# Mutating a minibinder against a CHRD domain-containing protein

The target is a CHRD domain-containing protein from Pseudomonadota.

Target sequence: MGNGMWQYQQNGQPPLRGEGCSALYTNLKGALVLSGPDGDYKGALMTFWGPDVPSPPSVSTIKVTLDQADGQPQTVSAFNYASPNGKVGAISLAVPTIQALLDNMTDQQSFDIAIEGKSVIHLEWQNGLAARDRLNHCVSGQSGP

Starting minibinder: SEEERKEFLEVAEELLEEIKELADTPDEAKVGATGFIIYFFLFGIDTAEEPRKFFEELKKKGKKEMFSSLRAIYKYFVKYFSKIKKELLKKL

Here is the predicted structure of the unmutated complex.
Amino acid sequence: MGNGMWQYQQNGQPPLRGEGCSALYTNLKGALVLSGPDGDYKGALMTFWGPDVPSPPSVSTIKVTLDQADGQPQTVSAFNYASPNGKVGAISLAVPTIQALLDNMTDQQSFDIAIEGKSVIHLEWQNGLAARDRLNHCVSGQSGP
Amino acid sequence: SEEERKEFLEVAEELLEEIKELADTPDEAKVGATGFIIYFFLFGIDTAEEPRKFFEELKKKGKKEMFSSLRAIYKYFVKYFSKIKKELLKKL
Repeated sequence: MGNGMWQYQQNGQPPLRGEGCSALYTNLKGALVLSGPDGDYKGALMTFWGPDVPSPPSVSTIKVTLDQADGQPQTVSAFNYASPNGKVGAISLAVPTIQALLDNMTDQQSFDIAIEGKSVIHLEWQNGLAARDRLNHCVSGQSGP
Repeated sequence: SEEERKEFLEVAEELLEEIKELADTPDEAKVGATGFIIYFFLFGIDTAEEPRKFFEELKKKGKKEMFSSLRAIYKYFVKYFSKIKKELLKKL
């Protein structure tokens, strides 16, 4: 079920100065990128990629329903856009602060995103606390390149 | 179809495990497996034939070149996301 893997930074290296911090979770159901503060934006992005996510011709803003199995689905605005070849779509959700993202991460966690009542991606991760710690380490400030 | 997707996922999972077993280090296994999965998302591949063909072409290169190719796919994805992220942040 959670048969996926975490990757941190672009090539096993810390992010270059000015690129922000990220953690990527991938499995055969899709991919999830957690990206931290970047430039003047102090929050985080959660980006979901998957074969059933709509692939629009340009970035659009849509409403999605996020269900994290914590009992209360939430309908929020999100960005929807395409992969490089246009066949797979992505959904990015803004999180107001990186601390809110980090504080809500658990070791095992599930996400379901629905558009107009239809699920377009379902992901479950494991080892989320290790990912949280690694992302927090990067965000806490590291020496530059 | 649903049947085709199920077959695709079963084949992809088998090939993914073989990639992990071919790796010489845990880090190579992770990056290689990640690149393999990302290949499907970049190209929207959802048939069982495509994973088998892709894997056989990778194996023809030899083990070191195979993992170099998988790492290159991972790096390409990271750069693509970095570019689109900058566009998204301007909207926030």

No assay was run: the structures, and every effect on binding described here, are model predictions.

## 1. F41L and Y74P

What happens when the starting design, our first parent sequence, takes F41L in helix 2 and Y74P in helix 4?

Result: The design is predicted to bind worse, though with some doubt, and the parent sequence stays. Leu41 still touches the target's Gly30 and Ala31, as Phe41 did. Tyr74 had rested against the target's Gln7 and Leu24, and Pro74 loses both. Proline is a poor fit within a helix, which may be part of the cost. New contacts from the binder's Lys30 to Gln7 and Ile38 to Thr26 do not make up for it.

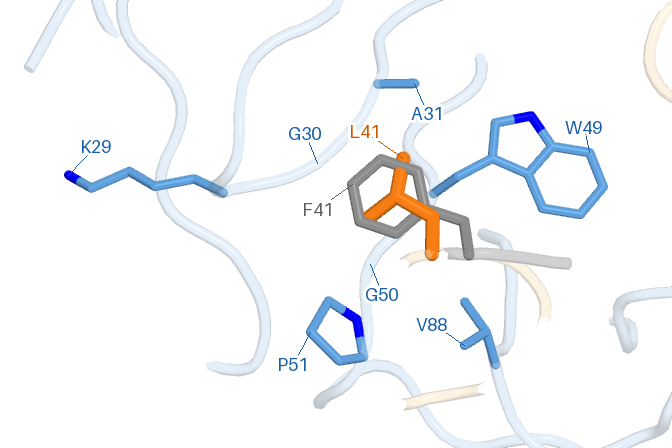
Close-up of F41L, with the old side chain in gray, the new one in orange and target residues including Gly30, Ala31 and Trp49 in blue. The close-ups each come from a single predicted structure, whose polar contacts are dashed; some don't hold up in repeat predictions, and the text doesn't count them.

## 2. E13M and K30R

Can helix 1 take E13M while helix 2 takes K30R?

Result: Predicted binding is weaker, so the parent sequence is unchanged. Met13 touches the target's Leu28 just as Glu13 did. At position 30, the Lys side chain had hydrogen-bonded to the backbone of Trp6, and the residue's own backbone had bonded to Gln7. Arg30 gives up both, touching Met5 and forming a different hydrogen bond to Gln7. Charge is unlikely to be the reason, since Lys and Arg are both positive. The contacts leave the result only partly explained.

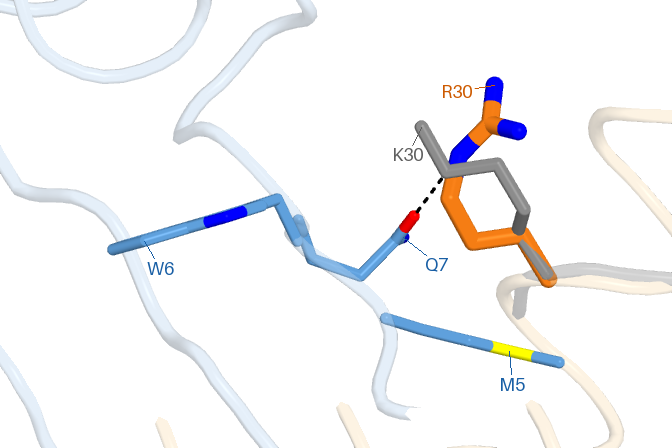
Close-up of K30R beside the target's Met5, Trp6 and Gln7.

## 3. F41L and F81H

How does F41L fare when its partner is F81H, in helix 4?

Result: The modelled interface improves, and this design becomes the new parent sequence. His81 keeps Phe81's contacts with the target's Val33 and Thr47 and adds a hydrogen bond to Ser35. That bond is a plausible source of the gain, because His is polar where Phe is not. Leu41, by contrast, drops the contacts with Gly30 and Ala31 and only grazes its surroundings. The two mutations were not separated, so neither can claim the credit.

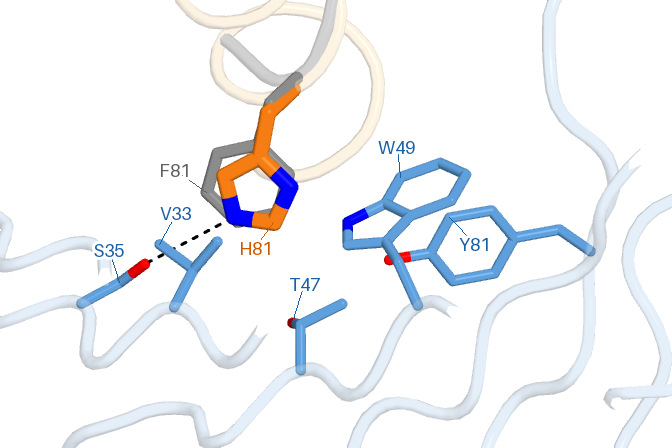
Close-up of F81H with the target's Val33, Ser35 and Thr47.

## 4. L16F, K20L and L92P

What do L16F and K20L in helix 1 do alongside L92P in the C-terminal loop?

Result: This design is predicted to be strongly deleterious and is not carried forward. Phe16 swaps the target's Leu28 for Met5, while position 20 has no lasting contact before or after. Leu92 had sat against Tyr41, Phe79 and Ala94, and Pro92 loses all three. Losing that nonpolar contact probably hurts, but the three mutations cannot be told apart.

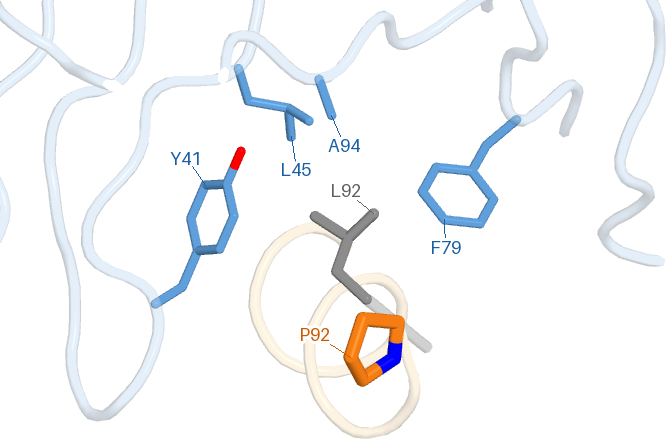
Close-up of L92P near the target's Tyr41, Phe79 and Ala94.

## 5. T25S, K30D and Y74P

Does the parent sequence accept T25S in a loop, K30D in helix 2 and Y74P in helix 4?

Result: It underperforms in silico, and the parent sequence stands. Position 25 makes no lasting contact either way. Asp30 still touches the target's Met5 but loses the hydrogen bonds to Trp6 and Gln7. Pro74 keeps only a glancing contact with Gln9, in place of Tyr74's contacts with Gln7 and Leu24. As in trial 1, proline within a helix may be a burden, though K30D could also contribute.

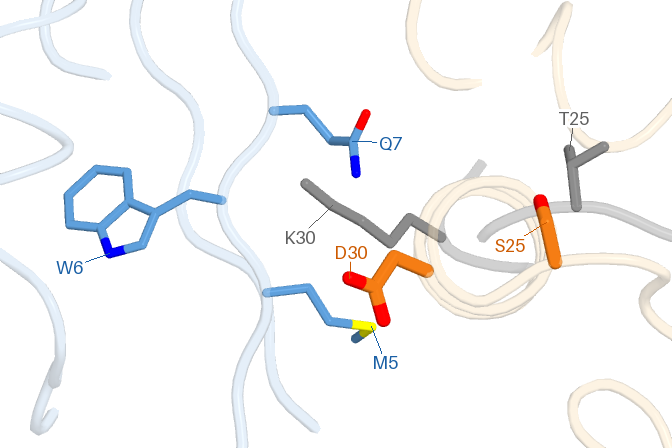
Close-up of K30D and T25S, with the target's Met5, Trp6 and Gln7.

## 6. L42V, L88W and L89F

Can three Leu residues be reshaped at once, with L42V in helix 2 and L88W and L89F in helix 4?

Result: The modelled interface deteriorates, and the parent sequence is kept. Val42 holds on to the target's Trp49, and Phe89 keeps Tyr41 and Leu45 while adding Asp38. The visible loss is at position 88, where Leu touched Val59, Phe79 and Tyr81 but Trp reaches only Tyr81. Trp may simply be too bulky for this spot, although the trial does not isolate it.

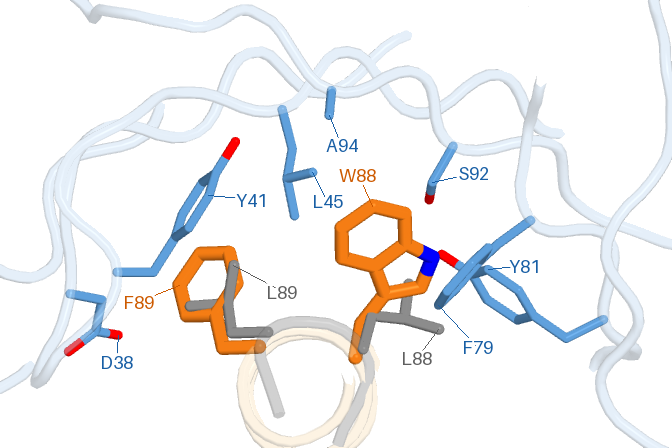
Close-up of L88W and L89F around the target's Tyr41, Leu45, Phe79 and Tyr81.

## 7. L9N, I45E and L89M

What follows from L9N in helix 1, I45E in a loop and L89M in helix 4?

Result: The combination is predicted to be neutral, so the parent sequence does not change. Asn9 brushes the target's Leu28 as lightly as Leu9 did. Glu45 gains a hydrogen bond from its backbone to Lys87. Met89 keeps Tyr41 and trades Leu45 for Asp38, a modest change that may reflect how alike Leu and Met are in size and polarity.

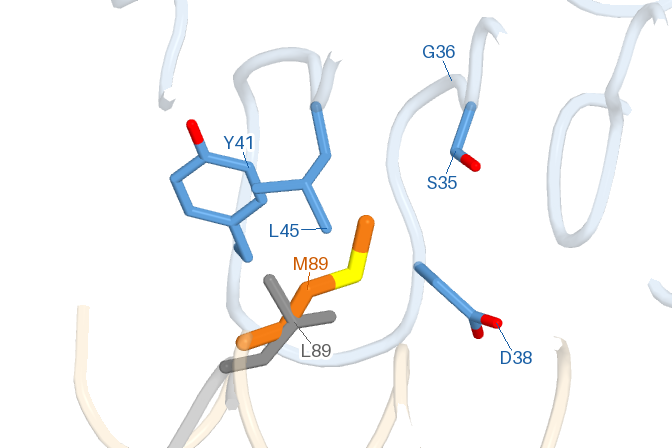
Close-up of L89M with the target's Asp38, Tyr41 and Leu45.

## 8. K20F, V78M and I84Y

What if K20F in helix 1 is joined by V78M and I84Y in helix 4?

Result: This design outperforms its parent in silico and replaces it as the parent sequence. Phe20 meets the target's Met5, where Lys20 had no lasting contact. Met78 keeps Gln9 and adds Leu24, and Tyr84 keeps Tyr81 and adds Val59. Some contacts around Gln7 are lost, from the binder's Lys30 and Thr34. The larger nonpolar contact area probably outweighs them, but the gain belongs to the three mutations together.

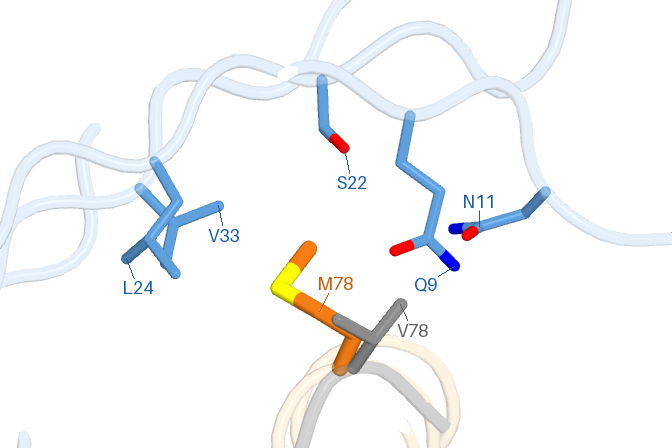
Close-up of V78M beside the target's Gln9 and Leu24.

## 9. K79D and L89K

Can helix 4 carry both K79D and L89K?

Result: The pair is predicted to be deleterious, and the parent sequence remains. Position 79 has no lasting contact before or after. Lys89 keeps the target's Asp38 and Tyr41 but loses Leu45, perhaps because a charged side chain is less at home beside a nonpolar one. Elsewhere, the binder's Ile38 loses Thr26.

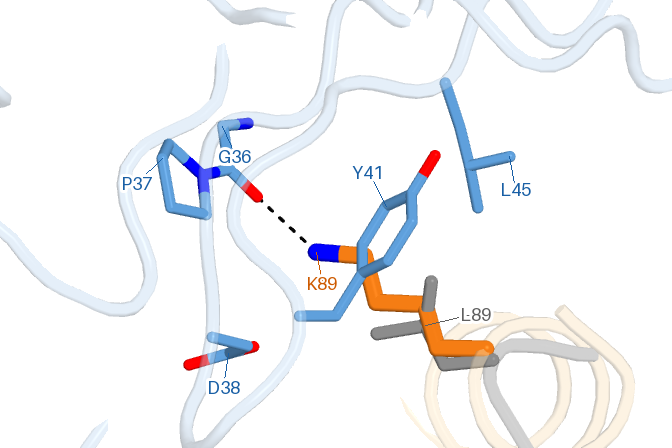
Close-up of L89K with the target's Asp38, Tyr41 and Leu45.

## 10. K85D, L89K and L92A

Does L89K behave differently when K85D sits nearby in helix 4 and L92A in the loop?

Result: Predicted binding is about the same, so the parent sequence is retained. Lys85 had formed a salt bridge with the target's Asp38, and Asp85 instead puts a like charge near it. Lys89 now forms a salt bridge with Asp38, along with hydrogen bonds to Ser35 and the backbone of Gly36. This may compensate for the lost Lys85. Ala92 keeps Tyr41 but not Phe79 or Ala94.

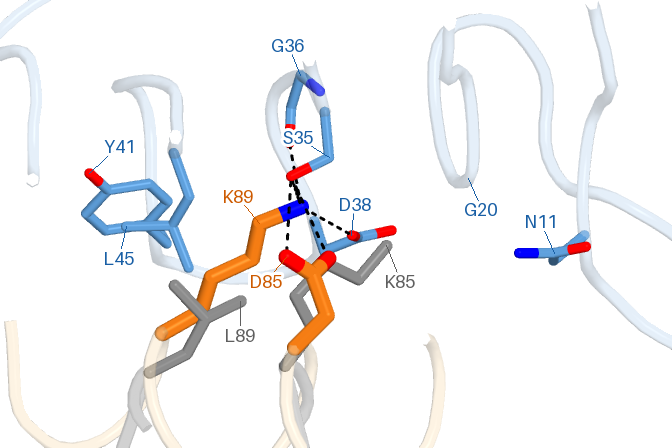
Close-up of L89K and K85D around the target's Ser35, Gly36 and Asp38.

## 11. K30E, L89K and L92A

What if L89K and L92A are kept, but the third mutation is K30E in helix 2?

Result: Predicted binding is weaker than the parent's, and the design is set aside. Glu30 touches the target's Met5 but loses the backbone hydrogen bond to Gln7. Lys89 keeps only Tyr41, and Ala92 has just faint contact with Tyr41 and Phe79. Unlike in trial 10, Lys89 gains no salt bridge with Asp38, which may account for some of the difference.

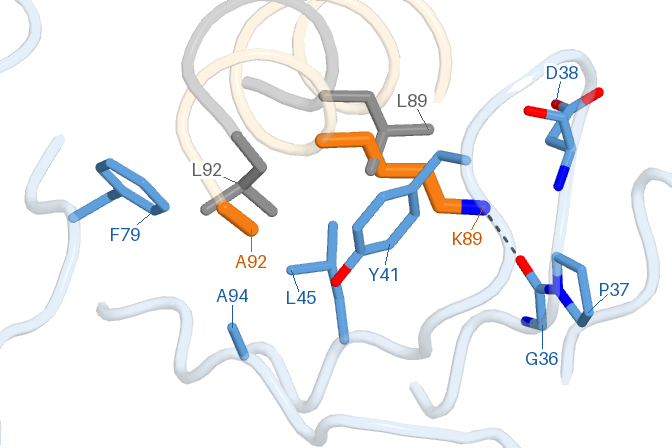
Close-up of L89K and L92A near the target's Asp38, Tyr41 and Phe79.

## 12. K30E and F43Y

How does K30E fare in helix 2 with only F43Y for company?

Result: The effect is predicted to be neutral, and the parent sequence carries on. Glu30 again exchanges the hydrogen bond to the target's Gln7 for contact with Met5. Tyr43 replaces Phe43's side-chain contact with Asn85 by a hydrogen bond from its backbone. The binder's Leu42 also gains Trp49, which may help balance the account.

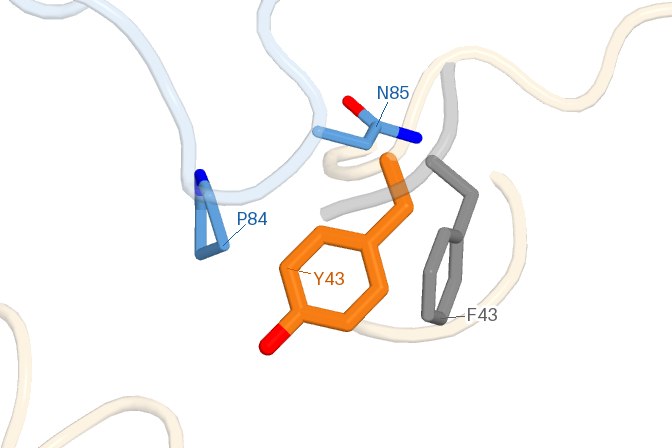
Close-up of F43Y with the target's Pro84 and Asn85.

## 13. A12G, A33L and L92I

Can A12G in helix 1, A33L in helix 2 and L92I in the loop be combined?

Result: The modelled interface is worse, and the parent sequence stays in place. Gly12 nearly loses the target's Leu28. Leu33 keeps Met5 and adds Met1, while Ile92 keeps Tyr41 and Phe79 but not Ala94. The binder's Phe20 also loses Met5, possibly crowded out by the larger Leu33. No single mutation can be blamed.

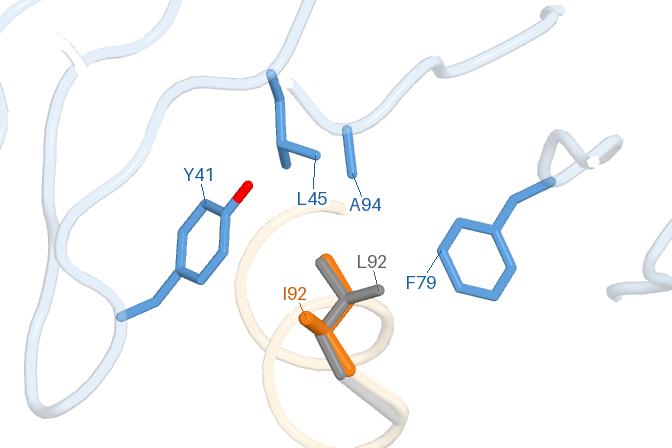
Close-up of L92I with the target's Tyr41, Phe79 and Ala94.

## 14. I37V and F43R

What do I37V and F43R do to helix 2?

Result: The model sees no clear change, so the parent sequence is not replaced. Val37 keeps the target's Leu28 but loses Thr26 and Asn27, as might be expected of a smaller side chain. Arg43 has only slight contact with Asn85 and Lys87. Leu41 gains Trp49 and Gly50, while Leu42 loses Pro84.

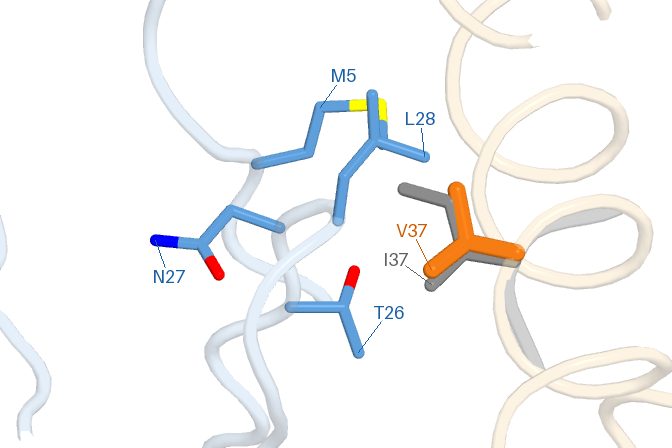
Close-up of I37V with the target's Thr26, Asn27 and Leu28.

## 15. G44R and K85L

What happens with G44R in a loop and K85L in helix 4?

Result: This design is predicted to bind far worse, and the parent sequence is unchanged. Position 44 makes only slight contact before and after. Leu85 keeps the target's Leu45 but loses Ser35 and the salt bridge with Asp38. Leu has no charge to answer Asp38, a likely part of the problem, and here no other residue steps in as Lys89 did in trial 10. G44R may still share the blame.

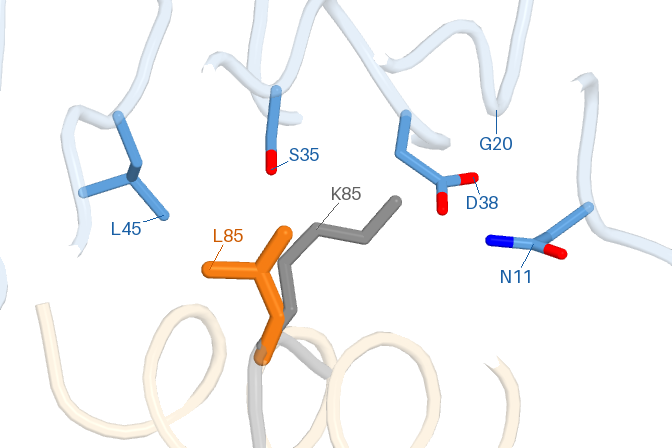
Close-up of K85L with the target's Ser35, Asp38 and Leu45.

## 16. L9I and I37T

Can L9I in helix 1 and I37T in helix 2 pass unnoticed?

Result: Yes, as far as the model can tell: the pair is predicted to be neutral, and the parent sequence is kept. Ile9 touches the target's Leu28 more lightly than Leu9 did. Thr37 keeps Asn27 and Leu28 and loses Thr26. Thr is more polar than Ile but still has a methyl group, which may be enough here.

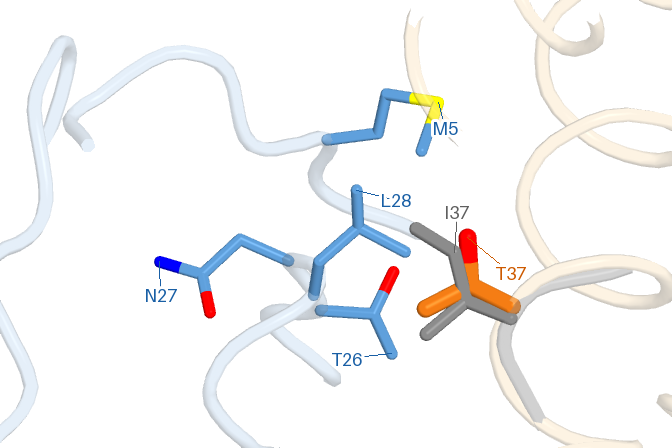
Close-up of I37T with the target's Thr26, Asn27 and Leu28.

## 17. L41E and Y80K

What if charge enters through L41E in helix 2 and Y80K in helix 4?

Result: The modelled interface deteriorates sharply, and the design is rejected. Glu41 keeps the target's Gly30 but loses Ala31. Tyr80 had touched Trp49, Ser83 and Pro84, with hydrogen bonds to the backbone of Ala82 and Ser83, and Lys80 keeps only Pro84. Losing the aromatic ring beside Trp49 probably matters, though L41E may add to the damage.

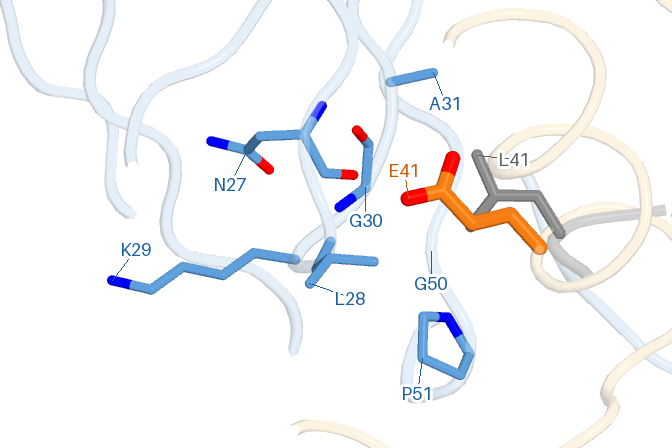
Close-up of L41E with the target's Gly30 and Ala31.

## The best design

The overall best is the design from trial 8, which carries F41L, F81H, K20F, V78M and I84Y. It is predicted to bind far better than the starting minibinder.

Final sequence: SEEERKEFLEVAEELLEEIFELADTPDEAKVGATGFIIYFLLFGIDTAEEPRKFFEELKKKGKKEMFSSLRAIYKYFMKYHSKYKKELLKKL

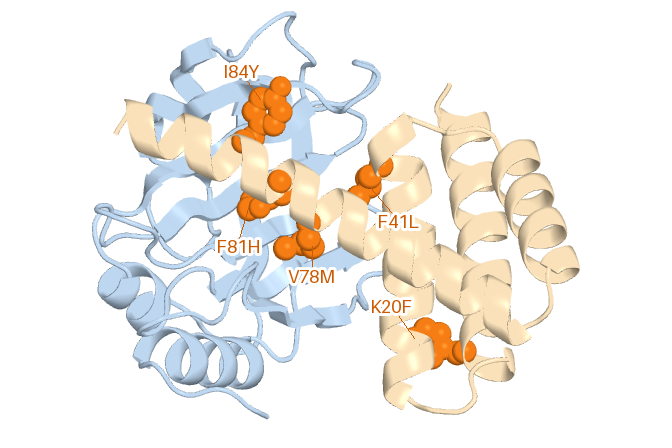
The whole final complex, with the target in pale blue, the binder in pale orange and the side chains that differ from the start as orange spheres.

## What this target wants from a binder

The predictions favor a broad nonpolar face on helix 4, with polar groups at chosen points. Tyr74, Phe77 and Met78 cover the target's Leu24 and its neighbors, while Tyr80 pairs an aromatic ring near Trp49 with hydrogen bonds to the backbone. Tyr84 and Leu88 sit against Tyr81. His81 suits the strands because it can touch Val33 and also hydrogen-bond to Thr47 or Ser35.

Asp38 appears to want a positive partner. Lys85 fills that role, and the one design that reversed its charge held level with Lys89 supplying a salt bridge. At position 92, Leu covers Tyr41, Phe79 and Ala94. Pro and Ile appeared only in losing combinations, while Ala had mixed results.

On helices 1 and 2, nonpolar side chains at positions 20 and 33 meet Met5, and Leu41 lies along Gly30 and Ala31. Positions 37 and 43 look forgiving. Position 30 is less clear: Arg and Asp came with losses, but Glu was neutral in one pairing.

The predictions advise against proline at 74, and suggest caution with Trp at 88, the loss of Tyr80, and removing the positive charge near Asp38. Most of these mutations were tried in combination, so each lesson is a lead to test alone.